# Designing a minibinder for a Streptomyces MalT-like TPR protein

The target is a MalT-like TPR region domain-containing protein from Streptomyces.

Target sequence: MLRSAYLSSLIHLPAGRPRAAQSAVDAALTRSPRTPKSEAGRLLCRTARVFALTGQGHLDRARADAEELRAESIGRGERWARTYTDCQLAVIALLQDQAAAASTHARSMLRGKRSIGDRYGLALGLDLLAAALAAEGAIEQAAAAPAAAEILRSSVGQPERGTPDARHVQARYRTRGSRSAGPGTPRGTDGPVRRHRIGRGASRPPGAGERGQLTRADP

Starting binder: MNNEKKYKEAIETPLKGSPSLDDDFLDEAIVAQYVFNALYFNGKVDEKDIKEFLKYAREFKKKLK

Structure prediction before any mutation:
């Protein structure tokens, strides 16, 4: 019950059906009382619910649920789900124009992902940190984070969109003038890119729409 | 395209971060990690690929124990 609901959420959320994902996990959570045996399944379903609430724009509830989960995960020494609560807290903060909170959560995400060796999560966390730094006005630091994310993506294997020629072109644009001649003013090939997507894997973060005015070529 | 390397990395991350999860729910966490990785780098994931990954993960976990 908890397992099938969680797996259903992993299909619904990427397909852009957060309401269906929430319905599945809420039903399972209601029918599965809290016991030592159900604790892990409930943790997973509650994590999926945070993603579903975020995707629906129910940001205050998503934040409250994420903070509760994070505190419980810390109390258990559980780090994997905790880093996804950090991820969603950063996304929620960006959607609510709370740039300083977003950068705090992104840094916490990065520390957690590093501690468990999640190189894919590190790349995502660097993209979120870049969005948060740009929102704070720290443009030079924000420009550096996408380059670090690209290096990490390369280290986990060839990206599907990355060929040697494509990576050469990306490196050329990154070095050609993605930064200003002066501090704090990026001058990249196109300056801030037009759109940016953050956390696509967990949910589609429309708040990156404002960061989407800053994105390079992210979806 | 080394699927084995991608698979191993998706398996090892939840194992390291969630040592207290039982084996059944650890499998679900491993699938979730794989889904996140595929969505981030490929932009998509399908059910057939998830089922293949889950089968591999169960065999790989047996060898770790």
């Amino acid at each position: 019950m908890l397992r099938s609901a969680y797996l259903s959420s992993l299909i619904h959320l990427p397909a852009g059906r957060p309401r269906a994902a929430q319905s599945a996990v809420d039903a399972a959570l209601t029918r599965s009382p809290r016991t030592p045996k159900s604790e892990a399944g409930r943790l997973l379903c509650r994590t999926a619910r945070v993603f579903a609430l975020t995707g629906q724009g129910h940001l205050d509830r998503a934040r409250a649920d994420a903070e509760e989960l994070r505190a419980e995960s810390i109390g258990r020494g559980e780090r994997w789900a905790r880093t996804y609560t950090d991820c969603q807290l950063a996304v929620i903060a960006l959607l609510q124009d709370q740039a300083a909170a977003a950068s705090t959560h992104a840094r916490s995400m990065l520390r957690g992902k590093r501690s468990i060796g999640d190189r894919y999560g590190l790349a995502l966390g660097l993209d979120l940190l870049a969005a948060a730094l740009a929102a704070e006005g720290a443009i030079e630091q924000a420009a550096a984070a996408p380059a670090a994310a690209e290096i990490l993506r390369s280290s986990v294997g060839q990206p599907e969109r990355g060929t040697p020629d494509a990576r050469h072109v990306q490196a050329r644009y990154r070095t050609r003038g993605s930064r200003s001649a002066g501090p704090g003013t990026p001058r990249g090939t196109d300056g801030p890119v037009r759109r940016h997507r953050i956390g696509r894997g967990a949910s589609r973060p429309p708040g990156a729409g404002e960061r989407g005015q800053l994105t390079r070529a992210d979806p | 395209m080394n699927n084995e390397k991608k698979y191993k990395e998706a398996i090892e991350t939840p194992l390291k971060g969630s040592p207290s999860l039982d084996d059944d729910f650890l499998d679900e966490a491993i699938v979730a990690q794989y889904v996140f990785n595929a969505l981030y780098f490929n932009g998509k994931v399908d059910e057939k690929d998830i089922k293949e990954f889950l089968k591999y993960a169960r065999e790989f976990k047996k060898k770790l124990k």

All structures and binding outcomes here are computed rather than measured, and may be mistaken.

## 1. F25Y and A32G

Q: Where does the binder variant with F25Y and A32G stand against the starting design in predicted binding?

A: Ahead, so it becomes the current lead. In helix 2, Y25 keeps phenylalanine's contacts with target R3, A40, G41 and L44. A32 rested against target Y6, L10 and W80, whereas G32 only grazes Y6 and L10. The pose shifts, perhaps because glycine frees space, but neither replacement can be credited alone.

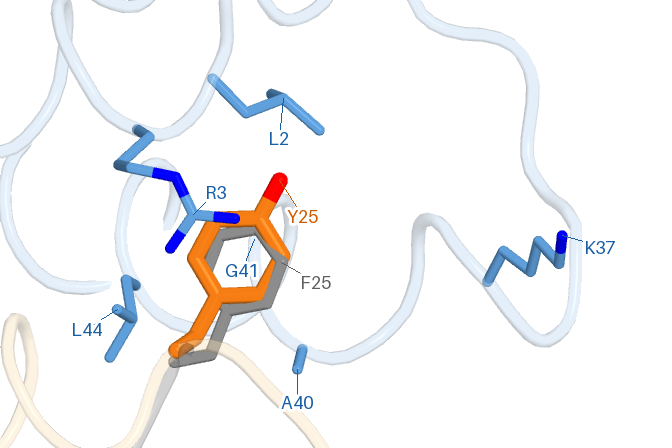
F25Y near target R3, A40 and L44, with the old side chain gray, the new one orange and target residues blue. In every panel, a dashed line is a polar contact in that particular model; a bond that most other predictions lack is treated as absent in the text.

## 2. G17N

Q: True or false: G17N changes the current lead's predicted binding very little.

A: False; it deteriorates sharply. The backbone of G17, in helix 1, hydrogen-bonds to the backbone of target R79 and W80. With asparagine, no reliable pose emerges, suggesting that this close approach leaves no room for a side chain.

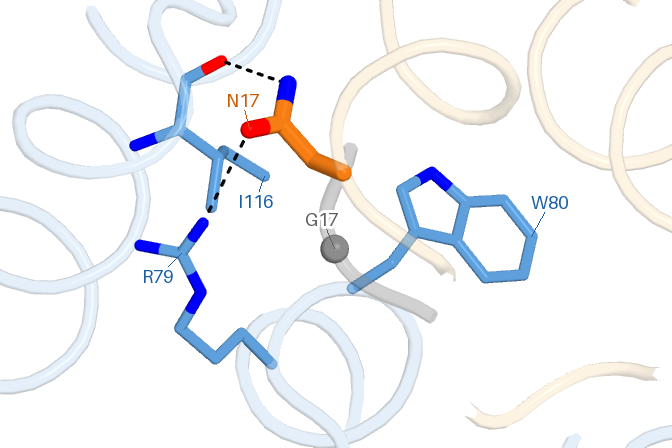
G17N beside target R79, W80 and I116.

## 3. K6Y and F41W

Q: Do K6Y and F41W reduce predicted affinity?

A: No, it seems steady, and neither is kept. In helix 1, Y6 leans on target Y120, which lysine hardly reached. In helix 2, W41 retains target Y120 and G157 and trades Q158 for V156. Extra aromatic surface here apparently adds little.

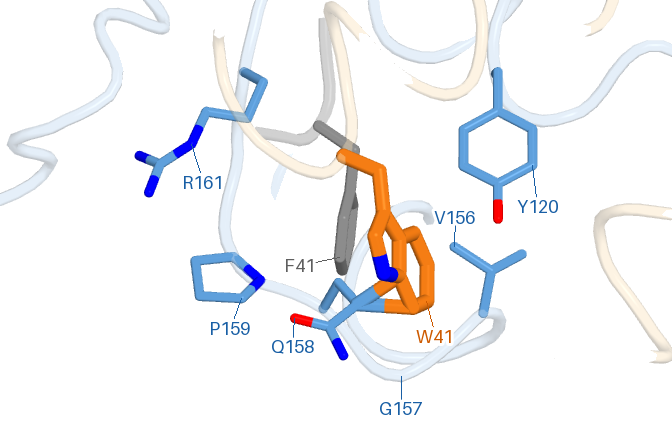
F41W near target Y120, V156, G157 and Q158.

## 4. P14L and A29R

Q: Where do P14L and A29R leave modelled binding relative to the current lead?

A: Far behind. Both positions still touch target W80, and R29 in helix 2 gains a salt bridge to target E78. However, the binder shifts, losing G17's backbone hydrogen bonds and E9's salt bridge to target R119. Added bulk around W80 may pry helix 1 away.

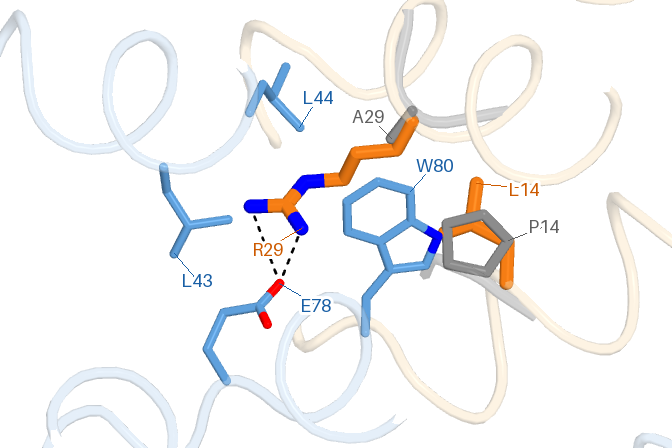
A29R and P14L near target L44, E78 and W80.

## 5. G32R and G43F

Q: True or false: G32R with G43F makes little difference to predicted binding.

A: False; it worsens greatly, and the binder cannot be placed with confidence. G32 lightly brushed target Y6 and L10, as loop residue G43 did target P164. Arginine may crowd the interface, or phenylalanine may strain the loop.

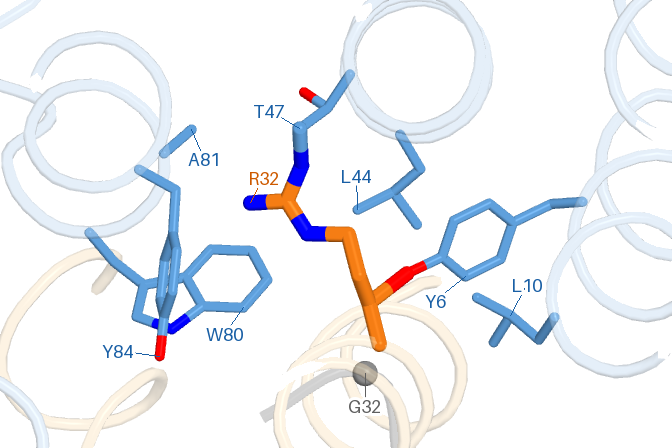
G32R among target Y6, L10, W80 and Y84.

## 6. D24E and F36L

Q: Do D24E and F36L lower the expected affinity?

A: Yes, it seems to fall steeply, leaving no dependable pose. In the current lead's helix 2, D24 forms a salt bridge with target R3, and F36 lies against target Y84. Both replacements are conservative, so altered reach or shape may matter, but their effects cannot be separated.

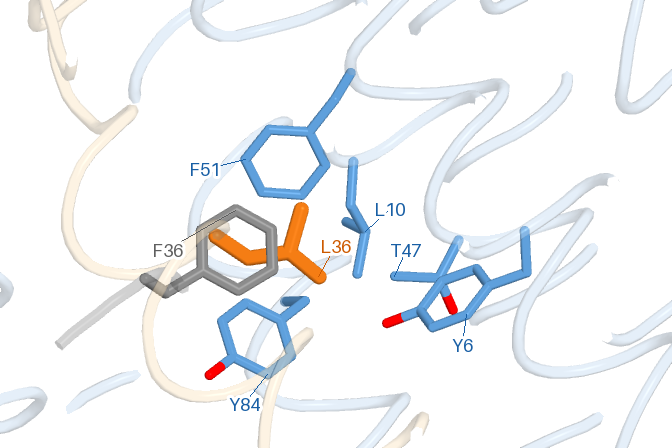
F36L near target F51 and Y84.

## 7. K16P and F41D

Q: How does the variant with K16P and F41D compare with the current lead in predicted binding?

A: It falls far behind, with its placement uncertain. Binder K16 touched target I116 and made a backbone hydrogen bond to R79, while F41 met target Y120, G157 and Q158. Proline could distort that backbone, and short, charged aspartate could sacrifice packing.

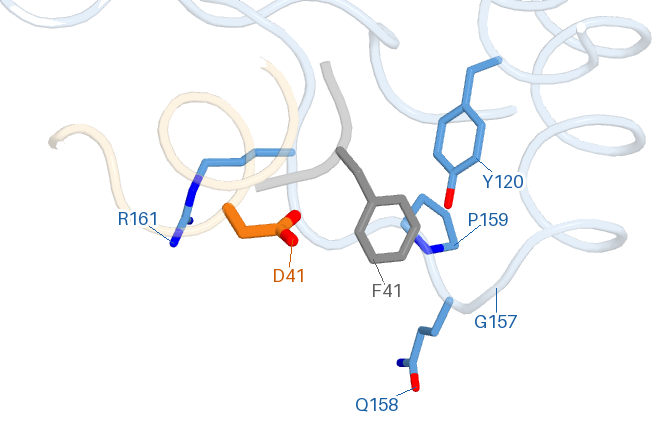
F41D near target Y120, G157 and Q158, with the variant laid onto the earlier design's pose.

## 8. G17H

Q: True or false: G17H leaves computed binding nearly unchanged.

A: False; it deteriorates severely. The binder adopts a different pose, where H17 has no lasting target contact in place of glycine's bonds to target R79 and W80. As with asparagine, a side chain seems to obstruct the backbone pairing.

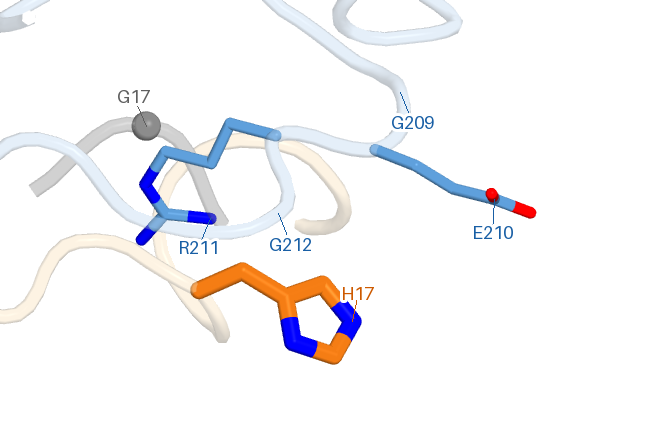
G17H near target G209, E210 and R211, with the old binder laid onto the new pose.

## 9. F41E

Q: Does F41E reduce the binder's predicted affinity?

A: No, it seems to increase, and this variant becomes the current lead. E41 gives up target G157 and Q158 but stays against Y120 and hydrogen-bonds to it, while binder E9 loses its packing there. The new bond may offer what phenylalanine and tryptophan did not. The earlier aspartate is shorter, but K16P obscures its effect.

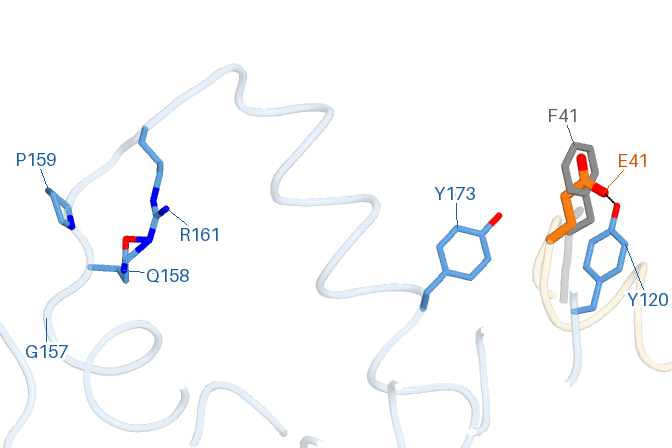
F41E beside target Y120, G157 and Q158.

## 10. L21A

Q: Where does L21A stand relative to the current lead in modelled binding?

A: Level, and it is not carried forward. Trimming this loop residue removes its contact with target A40. As the pose shifts, binder Y25 leaves target R3 and G41 for L43 and a hydrogen bond to E78, which may compensate.

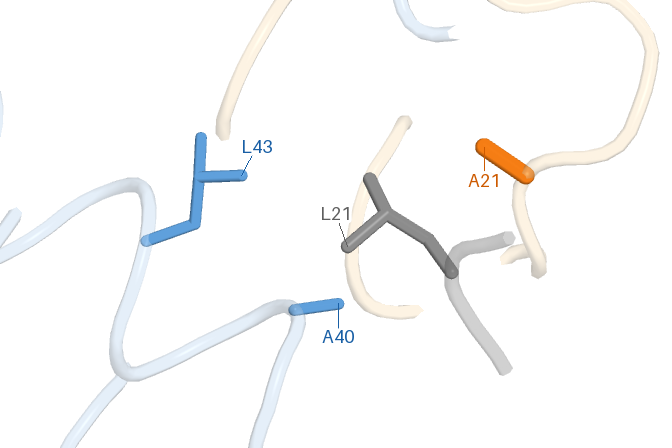
L21A near target A40 and L43.

## 11. E9K and F36Y

Q: True or false: E9K with F36Y hardly alters predicted binding.

A: False; it improves, and both join the current lead. In helix 1, position 9 exchanges a salt bridge with target R119 for a hydrogen bond to Y120. Y36 keeps target Y84 but trades Y120, G121 and L124 for P205 and P206, and proline rings often suit aromatic partners. Binder Q33 loses its hydrogen bond to target D118. Either replacement could account for the gain.

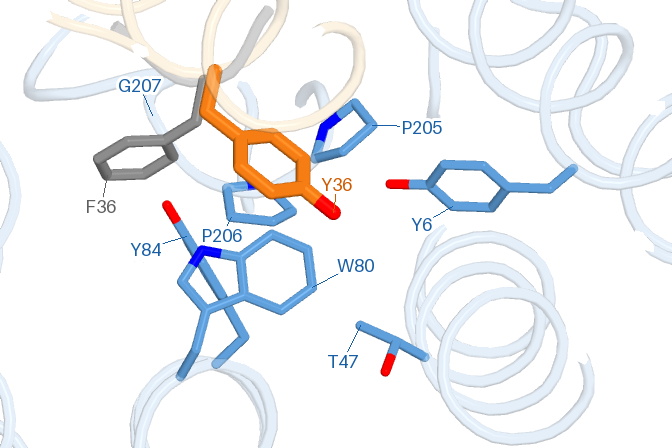
F36Y near target Y84, P205 and P206.

## 12. T13I and E28L

Q: Do T13I and E28L weaken computed affinity?

A: Yes, it seems to drop sharply. In helix 1, I13 still meets target I116 and D118. In helix 2, L28 stays against target R3, Y6 and L7 but cannot form glutamate's salt bridge to R3. The pose shifts and binder K9 loses its hydrogen bond. The missing charge is a plausible cause, though T13I may contribute.

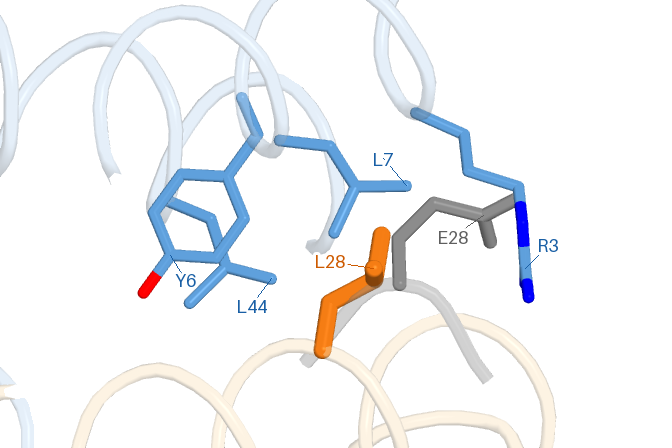
E28L beside target R3, Y6 and L7.

## 13. L21Q and E28L

Q: Where do L21Q and E28L put predicted binding against the current lead?

A: Far behind. Q21 loses target A40, while L28 gains target L44 but lacks the R3 salt bridge, and the binder shifts. Since L21A lost A40 at little cost, suspicion falls on E28L.

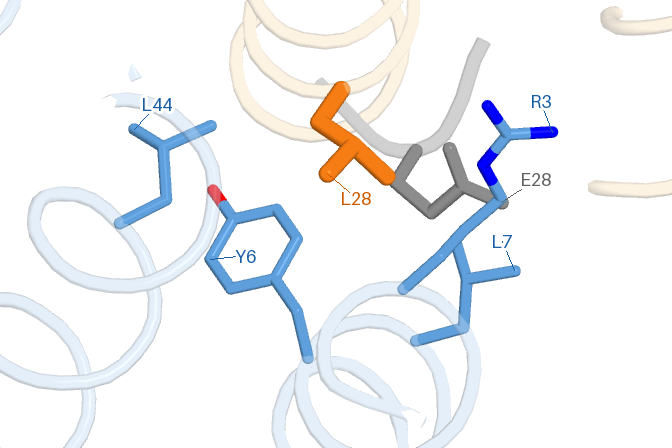
E28L near target R3, Y6, L7 and L44.

## 14. P14V and Y36Q

Q: True or false: P14V with Y36Q changes modelled binding very little.

A: True, and the current lead stays. V14 preserves contact with target W80. Q36 keeps target Y84 but loses P205 and P206, while binder Q33 regains its hydrogen bond to target D118, possibly offsetting that loss. An aromatic ring at position 36 thus appears dispensable in this pairing.

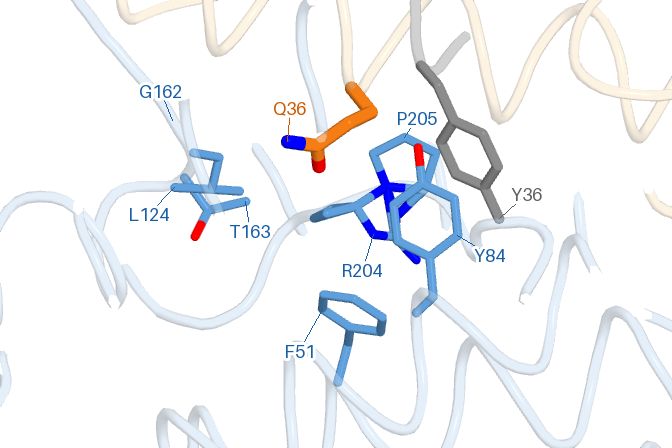
Y36Q near target F51, Y84 and P205.

## 15. E28L

Q: Does E28L alone reduce predicted affinity?

A: Yes, it seems to decrease greatly, and no trustworthy pose remains. This replacement is enough to do the damage, suggesting that leucine's packing cannot substitute for E28's charge pairing with target R3.

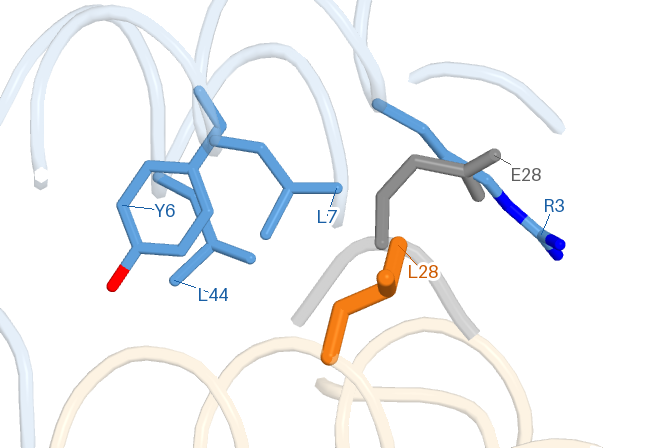
E28L with target R3, Y6, L7 and L44.

## What this target wants from a binder

The best design carries E9K, F25Y, A32G, F36Y and F41E, and is predicted to bind far better than the start, with a confidently modelled interface.

Final sequence: MNNEKKYKKAIETPLKGSPSLDDDYLDEAIVGQYVYNALYENGKVDEKDIKEFLKYAREFKKKLK

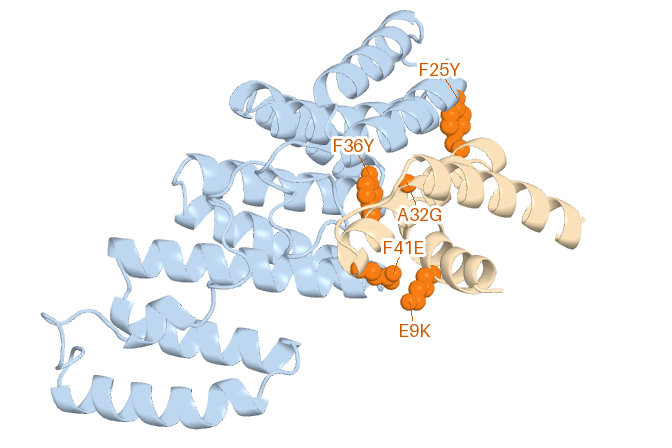
The final complex, with the target pale blue, the binder pale orange and side chains that differ from the start as orange spheres.

The predictions most clearly favor glycine at binder position 17, for backbone pairing with target R79 and W80, and glutamate at 28, facing target R3. Glutamate at 41, hydrogen-bonded to target Y120, is preferred to phenylalanine. Binder Y25 with G32, and K9 with Y36, are supported only as pairs.

Around target W80, the favored designs keep compact residues at binder positions 14, 29 and 32. Position 21 tolerates alanine, and 36 accepts glutamine alongside V14. The predictions argue against adding a side chain at 17, putting leucine in place of the charge at 28, or combining bulkier residues near target W80, even when that creates a salt bridge.